The target was a PqqD family protein from Sphingomonadaceae.

Target sequence: MAGSQAIGCTMPLTLGSPVEGASRPSFHASLDGQAAIVELDSGAVFRLAKQATPGEIAEVLQSKREEIEDAATRLAGDGFITHRDGGVEILITALDL

Starting antibody Fv, with heavy (HC) and light (LC) chains each numbered sequentially: VH: QVQLQESGPGLVKPSETLSLTCTVSGFSLTRYAGHWVRQAPGKGLEWLGVIMHNGRQPYNTPFTSRLTISVDTSKNQFSLKLSSVTAADTAVYYCARFSLWDDHHWGQGTLVTVSS VL: EIVLTQSPDFQSVTPKEKVTITCRASQSISTYLHWYQQKPDQSPKLLIKHASSLQSGIPSRFSGSGSGTDFTLTINSLEAEDAATYYCQQQSNAQATFGQGTKLEIK

A model of the two together, with the target as the first chain:
């Protein structure tokens, strides 16, 4: 989806590394050149990592980066974003997966 | 090539439900949200709401009690129902695809008149 | 809930003049604002996407600028065919609401 065709000049969302110390599983991201955070609520985590033990969740989420990036890109493209200090935030729920 | 086309009755009686369908081609409703916008005669554009295939469907606040938007991705269709209509609901109704990344596309619009 | 307020509501203009239309958002929307042109009995036509990105096929006399809460559409050297109603549209907060519109007429 994202980057499908260079419409305009700016790219969709690019998912970066996990956010260390976050209260919810989160990833750094770039959205249209702007700093962003992609967060997953508990439902999204369950959907992506339902068989993982607590210690395995971060690793399983890393294996699901493509799914997370795709969901965040769709949400951002349709304006499902929150503007905060330091950039934008995108929350993925189970319904987005 | 992307197309959106509104269909539905052009005349609706007061207090009844306005029901419209948008049929899309050239893209998938699993990838793009569907929007409804209306324009009363001589007035501005009024965004009504949006539906994503995953069920997200924010509506414009004045319409939350009367408006239902639904999607059927297998038919490439999304729909609008507006209950308890009055003459104030007379407008041209558009379906549309908006995006921060990709082109915007509008249907040609369909006039719905609310009259006895 | 984000409200867009355009200024002016109406403007009568002479060809070749520079025209400026503003749109103010009730809260920051970064650059997630679009500009549309609408002529009578037509669907709206996208001019500027994402604050400043001119769409294919739109004359270069149109430009957009701004970020945060204050945005501007500029028409450098107005032509008669530019008589129309112009709308800003925000695409933030899961909504795609419009400003009230600015009607341009030719003197």
């Amino acid at each position: 989806m994202a980057g499908s065709q260079a419409i305009g000049c700016t790219m969709p969302l690019t998912l970066g590394s996990p956010v260390e110390g976050a209260s919810r599983p989160s990833f750094h991201a770039s959205l249209d050149g702007q700093a962003a955070i992609v967060e997953l609520d508990s439902g999204a985590v369950f959907r992506l990592a339902k068989q993982a033990t607590p210690g395995e969740i971060a690793e399983v989420l890393q294996s699901k980066r493509e799914e997370i990036e795709d969901a965040a890109t769709r949400l951002a493209g349709d304006g499902f974003i929150t503007h905060r200090d330091g950039g934008v935030e995108i929350l993925i729920t189970a319904l987005d997966l | 090539q992307v197309q959106l086309q509104e269909s539905g009755p052009g005349l609706v009686k007061p207090s009844e439900t306005l029901s419209l369908t948008c049929t899309v081609s050239g893209f998938s409703l699993t990838r793009y949200a569907g929007h409804w916008v209306r324009q009363a005669p001589g007035k501005g554009l009024e965004w009504l709401g949006v539906i994503m295939h995953n069920g997200r469907q924010p509506y414009n606040t004045p319409f939350t009690s009367r408006l239902t938007i639904s999607v059927d991705t297998s038919k490439n269709q999304f729909s609008l129902k507006l209950s308890s209509v009055t003459a104030a609901d007379t407008a041209v109704y558009y379906c549309a695809r908006f995006s921060l990344w990709d082109d915007h596309h509008w249907g040609q619009g369909t006039l719905v008149t609310v009259s006895s | 809930e984000i409200v867009l307020t355009q200024s002016p509501d109406f403007q009568s203009v002479t060809p070749k003049e520079k025209v400026t239309i503003t749109c103010r958002a009730s809260q920051s929307i970064s650059t997630y604002l679009h500009w549309y042109q609408q002529k009578p009995d037509q669907s709206p036509k996208l001019l500027i996407k994402h604050a400043s990105s001119l769409q294919s096929g739109i004359p270069s006399r149109f430009s957009g600028s701004g970020s945060g809460t204050d945005f501007t559409l500029t028409i450098n050297s107005l032509e008669a065919e530019d008589a129309a109603t112009y709308y800003c549209q925000q695409q933030s907060n899961a909504q795609a609401t419009f400003g009230q519109g600015t009607k341009l007429e030719i003197k």

All structures and binding outcomes here were predicted, not measured.

Round 1 tested HC p.Arg56Asn + p.Trp101Ala. The arginine had paired with target Asp96, hydrogen-bonded to the Leu91 backbone and lain against Leu75 and Phe80. The tryptophan had covered target Pro12, Leu31, Ala76 and Gly77 and bonded to the Thr73 backbone. Predicted recognition was poorer than in the starting design, which remained the reference, the best design so far. No reliable pose emerged, and either truncation could have been responsible.

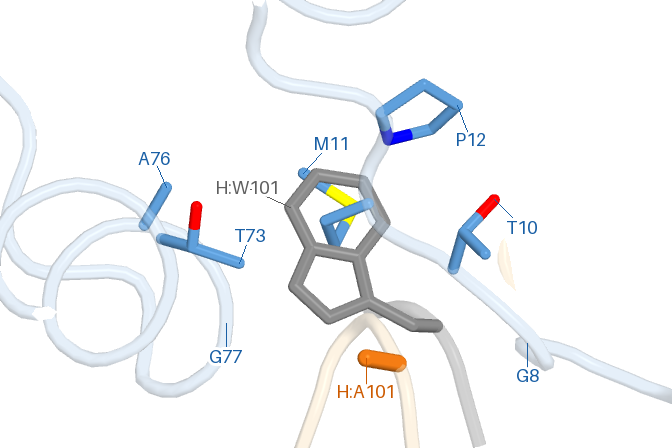
HC p.Trp101Ala, with the old side chain gray, the new one orange, and target residues including Pro12, Ala76 and Gly77 blue. These views use one predicted model apiece and draw its polar contacts as dashes; a bond that most other predictions lack is treated as absent in the text.

Round 2 tried HC p.Leu100His + p.Trp101Leu, changing that tryptophan and its neighbor, which had met target Gly77 through packing and a backbone hydrogen bond. By the model's reckoning, the variant bound about as well as the reference. The backbone bond survived, both new side chains reached target Met11, and HC Leu101 touched target Thr73 and Gly77, perhaps offsetting the missing ring.

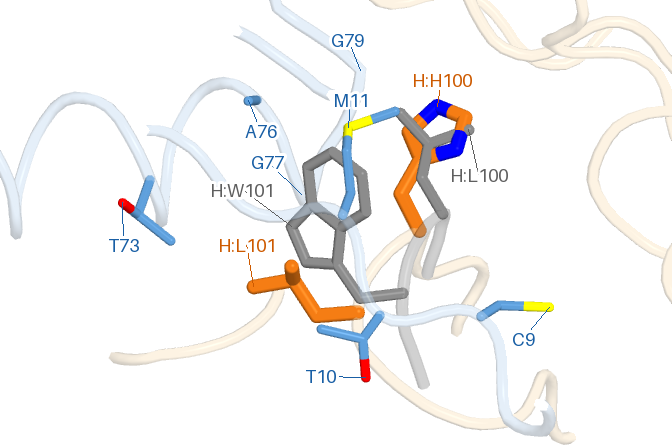
HC p.Leu100His + p.Trp101Leu near target Met11, Thr73 and Gly77.

Round 3 made LC p.Ser30Asp, where serine had grazed target Gln34 and His83. The predicted outcome was essentially no change in affinity. Aspartate hydrogen-bonded to both, but such bonds may only have repaid the cost of displacing water.

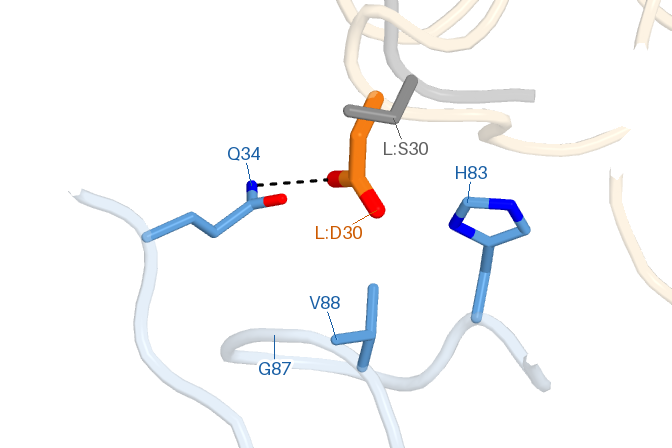
LC p.Ser30Asp beside target Gln34 and His83.

Round 4 combined HC p.Asn54Met + LC p.Ala94Thr. The asparagine had hydrogen-bonded to target Asp96 and the Leu95 backbone; the alanine had touched target Phe80 and shared a backbone bond with Gly79. The pair left modelled affinity about unchanged. Methionine traded the polar bonds for packing against target Leu95 alone, while threonine preserved alanine's contacts, suggesting some latitude at both sites.

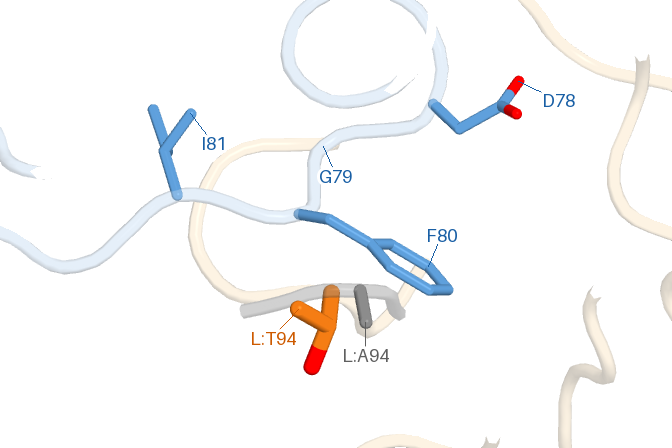
LC p.Ala94Thr with target Gly79 and Phe80.

Round 5 introduced HC p.Arg31Asp + LC p.Gln91Leu. The arginine had sat near the like-charged target Arg74, and the glutamine against target Asp78. Predicted recognition was greatly improved, and this variant became the reference. HC Asp31 made no lasting contact, while LC Leu91 met target Asp78 and Gly79. HC Leu100 also gained contact with target Ala76, and LC Ile29 with target His83. Relieved repulsion, closer packing or both could explain the gain.

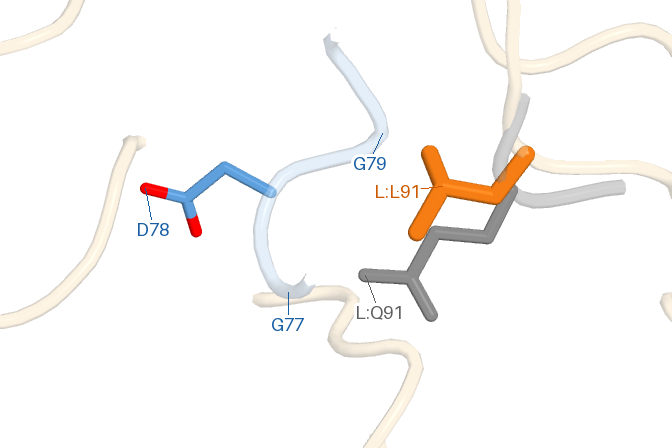
LC p.Gln91Leu alongside target Gly77, Asp78 and Gly79.

Round 6 tested LC p.Ile29Leu + p.Asn93Lys. The isoleucine had rested on target His83, and the asparagine's backbone had paired with those of target Gly79 and Ile81. The model rated this a much weaker binder than the reference and could not place it reliably. Altered branching or the long, charged lysine may have disturbed the loops' fit.

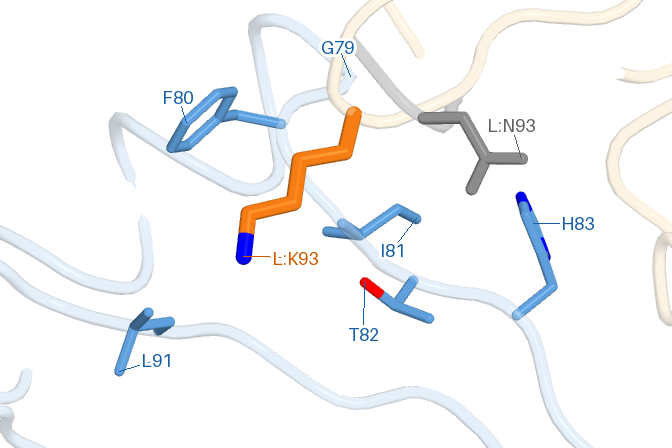
LC p.Asn93Lys near target Gly79, Ile81 and Thr82.

Round 7 tried HC p.Met52Val + p.Leu100Met. The methionine had contacted target Leu75 and Phe80, and the leucine target Ala76 and Gly77. The prediction was no appreciable change in affinity. Valine retained only target Phe80, while HC Met100 reproduced leucine's contacts, so these hydrophobic replacements apparently preserved enough.

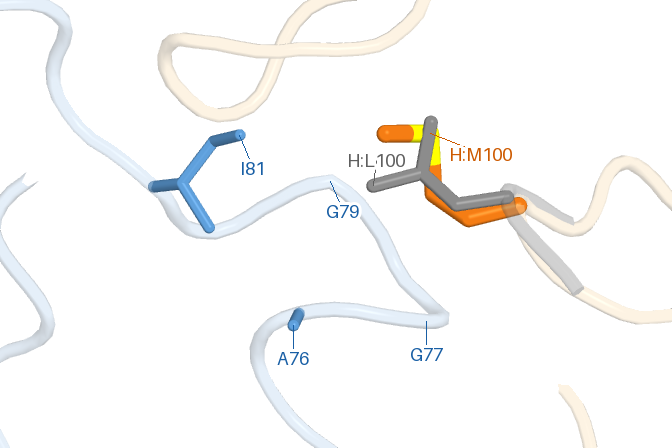
HC p.Leu100Met beside target Ala76 and Gly77.

Round 8 made HC p.Ala33Arg, where alanine had sat against target Asp78. This substitution sharply lowered predicted affinity. No dependable pose resulted; despite the nearby opposite charge, arginine was probably too large for the space.

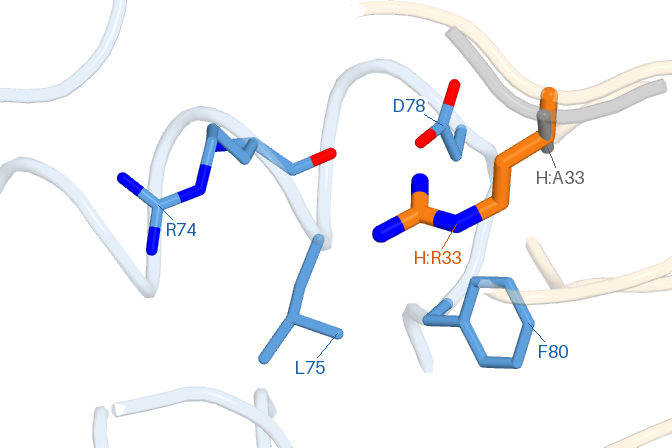
HC p.Ala33Arg overlaid on the reference pose, with target Arg74, Asp78 and Phe80.

Round 9 combined HC p.Arg56Ala + p.Leu100Tyr. The arginine had linked target Leu75, Phe80, Leu91 and Asp96, while the leucine had covered target Ala76 and Gly77. Computed recognition was far poorer than in the reference. The pose was uncertain. As in round 1, losing the salt bridge was a plausible cause, though tyrosine's bulk could also have mattered.

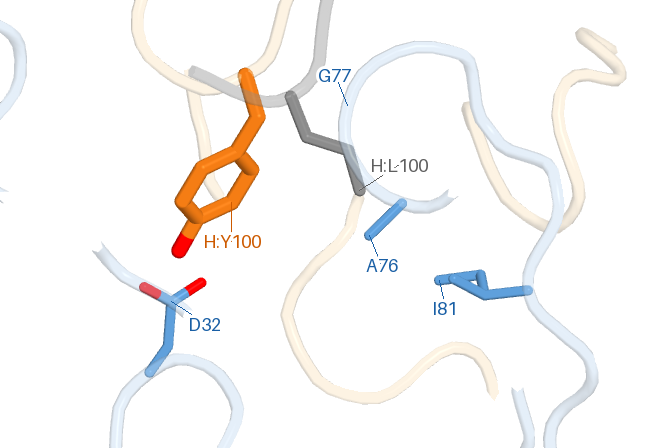
HC p.Leu100Tyr overlaid on the reference pose, with target Ala76, Gly77 and Ile81.

Round 10 introduced HC p.Asn54Asp + LC p.Ile29Ser. The asparagine had bonded to target Leu95 and Asp96, and the isoleucine had touched target His83. The model judged the variant a far weaker binder and gave it no firm placement. A carboxylate near target Asp96 may have been repelled, or serine may have given up useful packing.

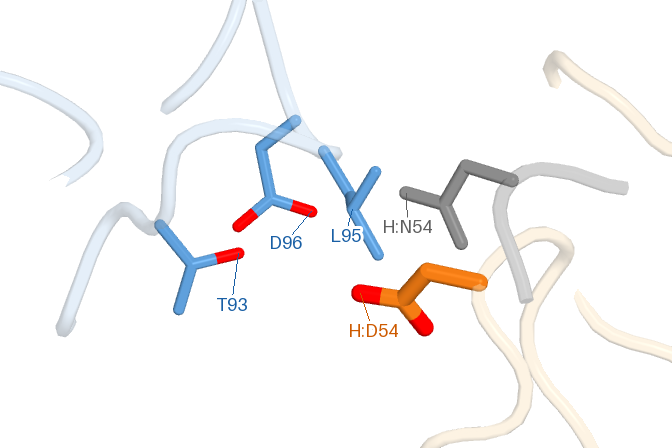
HC p.Asn54Asp with target Thr93, Leu95 and Asp96.

Round 11 tested LC p.Ser92Tyr, where serine had touched target Ile81 and hydrogen-bonded to His83. The predicted outcome was a large loss of affinity. No trustworthy pose was available, but the ring likely could not fit where the small hydroxyl had.

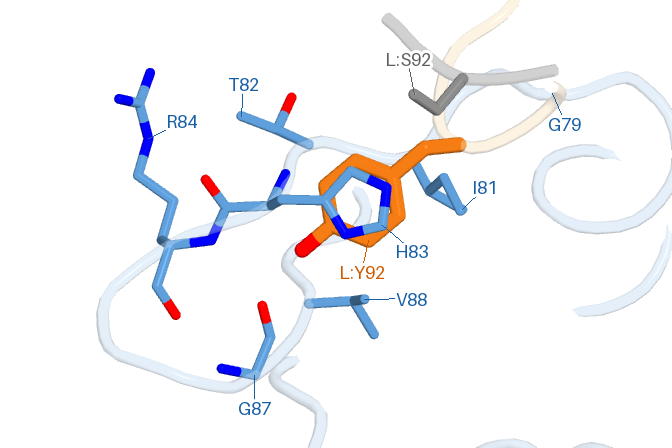
LC p.Ser92Tyr overlaid on the reference pose, with target Ile81, Thr82 and His83.

Round 12 tried HC p.Ala33Arg + LC p.Ser53Tyr. The alanine had abutted target Asp78, and the serine had brushed target Ile7. Together the substitutions steeply lowered computed affinity, leaving the pose unresolved. The arginine alone had done likewise in round 8, so little could be inferred about the tyrosine.

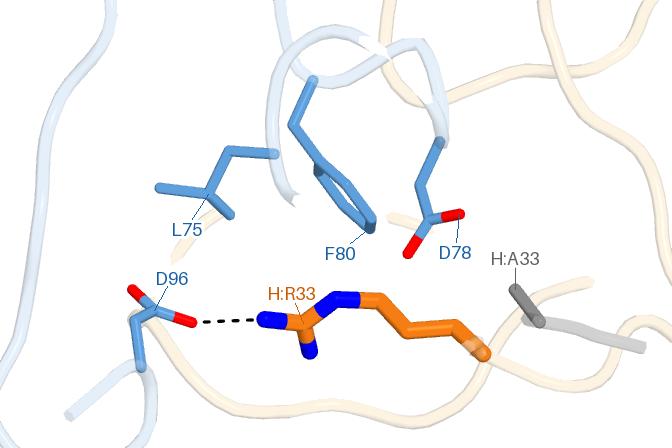
HC p.Ala33Arg near target Leu75, Asp78 and Phe80.

Round 13 combined HC p.Met52Gln + p.Trp101Ser. The methionine had lain against target Leu75 and Phe80, and the tryptophan across target Pro12, Leu31, Thr73, Ala76 and Gly77. Predicted recognition was poorer than in the reference. Glutamine kept target Phe80 and bonded to Asp78, but serine only skimmed the surface, and HC Ala33 and LC Leu91 lost their packing with target Asp78. The new bond seemingly did not repay the lost nonpolar contact.

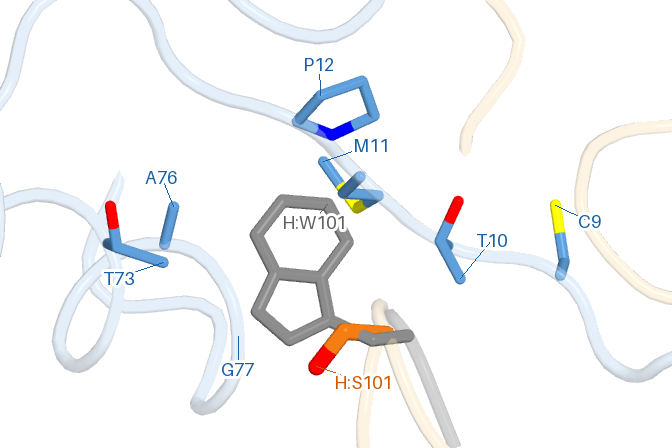
HC p.Trp101Ser beside target Cys9, Thr10, Met11 and Gly77.

Round 14 made LC p.Gln27Glu + p.Ile29Gly. Both old residues had touched target His83, the glutamine only faintly. By the model's reckoning, this was a weaker binder. Glutamate held no stable contact, and although glycine's backbone bonded to target His83, LC Ser30 lost its bond to target Gln34 and LC Leu91 its contact with target Asp78. Removing the isoleucine side chain may have loosened the loop.

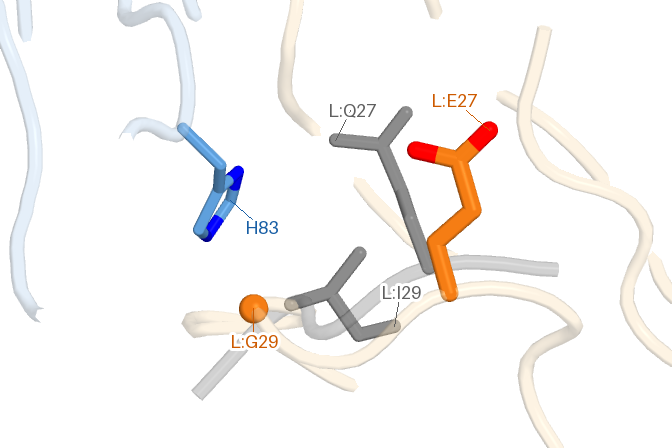
LC p.Gln27Glu + p.Ile29Gly with target His83.

Round 15 tested HC p.Trp101Leu + LC p.Ser53Met, replacing the broadly packed tryptophan and the serine near target Ile7. The predicted outcome was roughly unchanged affinity. Leucine retained target Thr73 and Gly77, while methionine found no steady partner. As in round 2, the full ring appeared dispensable.

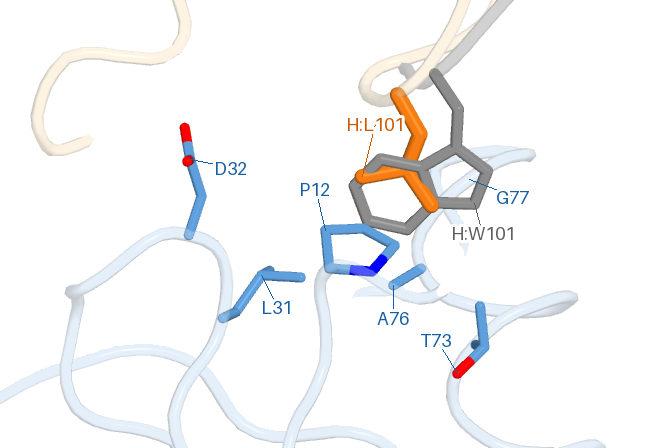
HC p.Trp101Leu near target Pro12, Leu31, Thr73 and Gly77.

Round 16 introduced HC p.Phe98Tyr + p.Trp101Ser. The phenylalanine had lightly touched target Gly77 and Asp78, next to the tryptophan's patch. The pair greatly lowered modelled affinity, and no reliable pose emerged. The added tyrosine hydroxyl may have been hard to accommodate, particularly without the tryptophan's packing.

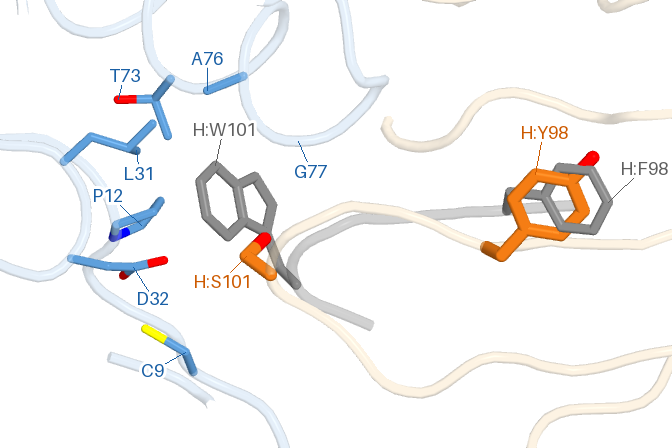
HC p.Phe98Tyr + p.Trp101Ser with target Thr73, Ala76 and Gly77.

Round 17 tried HC p.Trp101Ser + LC p.Ser53Leu. The tryptophan had spanned the patch around target Pro12 and Ala76, and the serine had just reached target Ile7. Predicted recognition was improved, and this variant became the reference. The pose shifted: HC Ser101 met target Thr10 and Met11, LC Leu53 met target Cys9, and HC Ser99 bonded to the target Gly77 backbone. HC Leu100 and LC Tyr32 also reached target Met11, although some packing with target Leu75, Ala76 and Asp78 was lost. Given rounds 13 and 16, the benefit probably depended on the combination and its new pose.

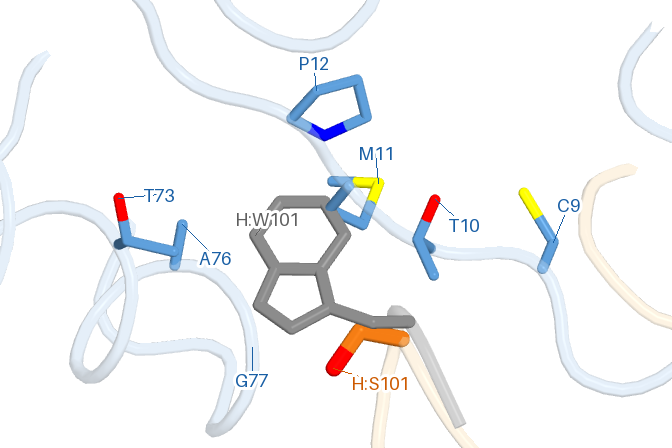
HC p.Trp101Ser alongside target Cys9, Thr10 and Met11.

Round 18 made LC p.Ala94Gly, where alanine had touched target Phe80 and shared a backbone bond with Gly79. The model rated the variant a stronger binder, and it became the reference. Glycine kept the bond but not the packing. LC Asn93 gained a bond to target Thr82, HC Arg56 regained target Leu75, and HC Leu100 moved its packing from target Gly77 to Ile81, while some contacts with target Thr10 and Met11 lapsed. Glycine's backbone freedom may have let neighboring residues settle better.

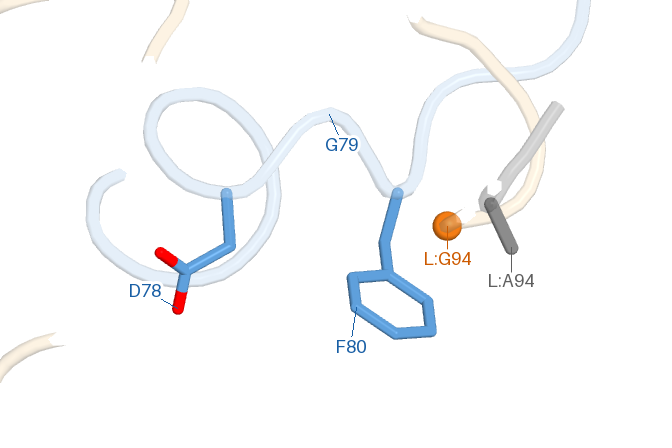
LC p.Ala94Gly beside target Asp78, Gly79 and Phe80.

The best design overall carried HC p.Arg31Asp + p.Trp101Ser and LC p.Ser53Leu + p.Gln91Leu + p.Ala94Gly. It had a confidently modelled interface and was predicted to bind far better than the start.

Final sequence: VH: QVQLQESGPGLVKPSETLSLTCTVSGFSLTDYAGHWVRQAPGKGLEWLGVIMHNGRQPYNTPFTSRLTISVDTSKNQFSLKLSSVTAADTAVYYCARFSLSDDHHWGQGTLVTVSS VL: EIVLTQSPDFQSVTPKEKVTITCRASQSISTYLHWYQQKPDQSPKLLIKHASLLQSGIPSRFSGSGSGTDFTLTINSLEAEDAATYYCQQLSNGQATFGQGTKLEIK

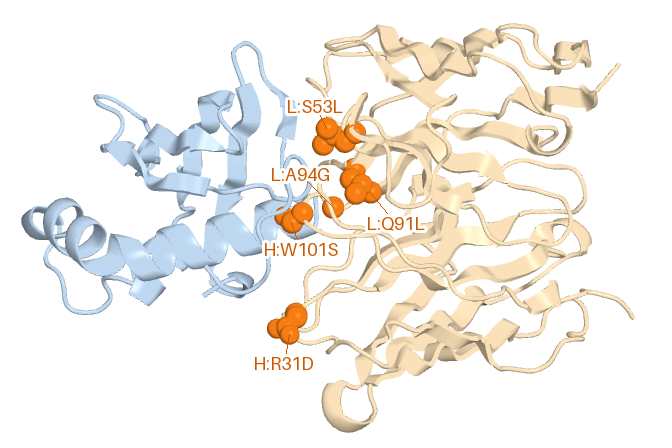
The final complex, with the target pale blue, the binder pale orange and side chains that differ from the start as orange spheres.

The predictions favored a binder that hydrogen-bonded to the target backbone at Gly77, Gly79 and Ile81, using HC Ser99 and Leu100 and LC Asn93 and Gly94. Around these bonds they favored nonpolar packing: HC Met52 and Pro58 on target Phe80, HC Leu100 and LC Tyr32 on target Met11 and Ile81, and LC Ile29 on target His83. Target Asp96 was well served by the positive HC Arg56 beside a neutral residue at HC 54. Removing the positive charge at HC 31 was favored together with leucine at LC 91. HC 101 accepted tryptophan or leucine, while serine there came out ahead only alongside LC Leu53.

The predictions most clearly favored keeping HC 33, LC 92 and LC 94 small, and avoiding arginine at HC 33 and tyrosine at LC 92. Less certainly, because the substitutions came in pairs, they argued against replacing HC Arg56 or LC Ile29, and against glutamine at HC 52, aspartate at HC 54, tyrosine at HC 98 and lysine at LC 93.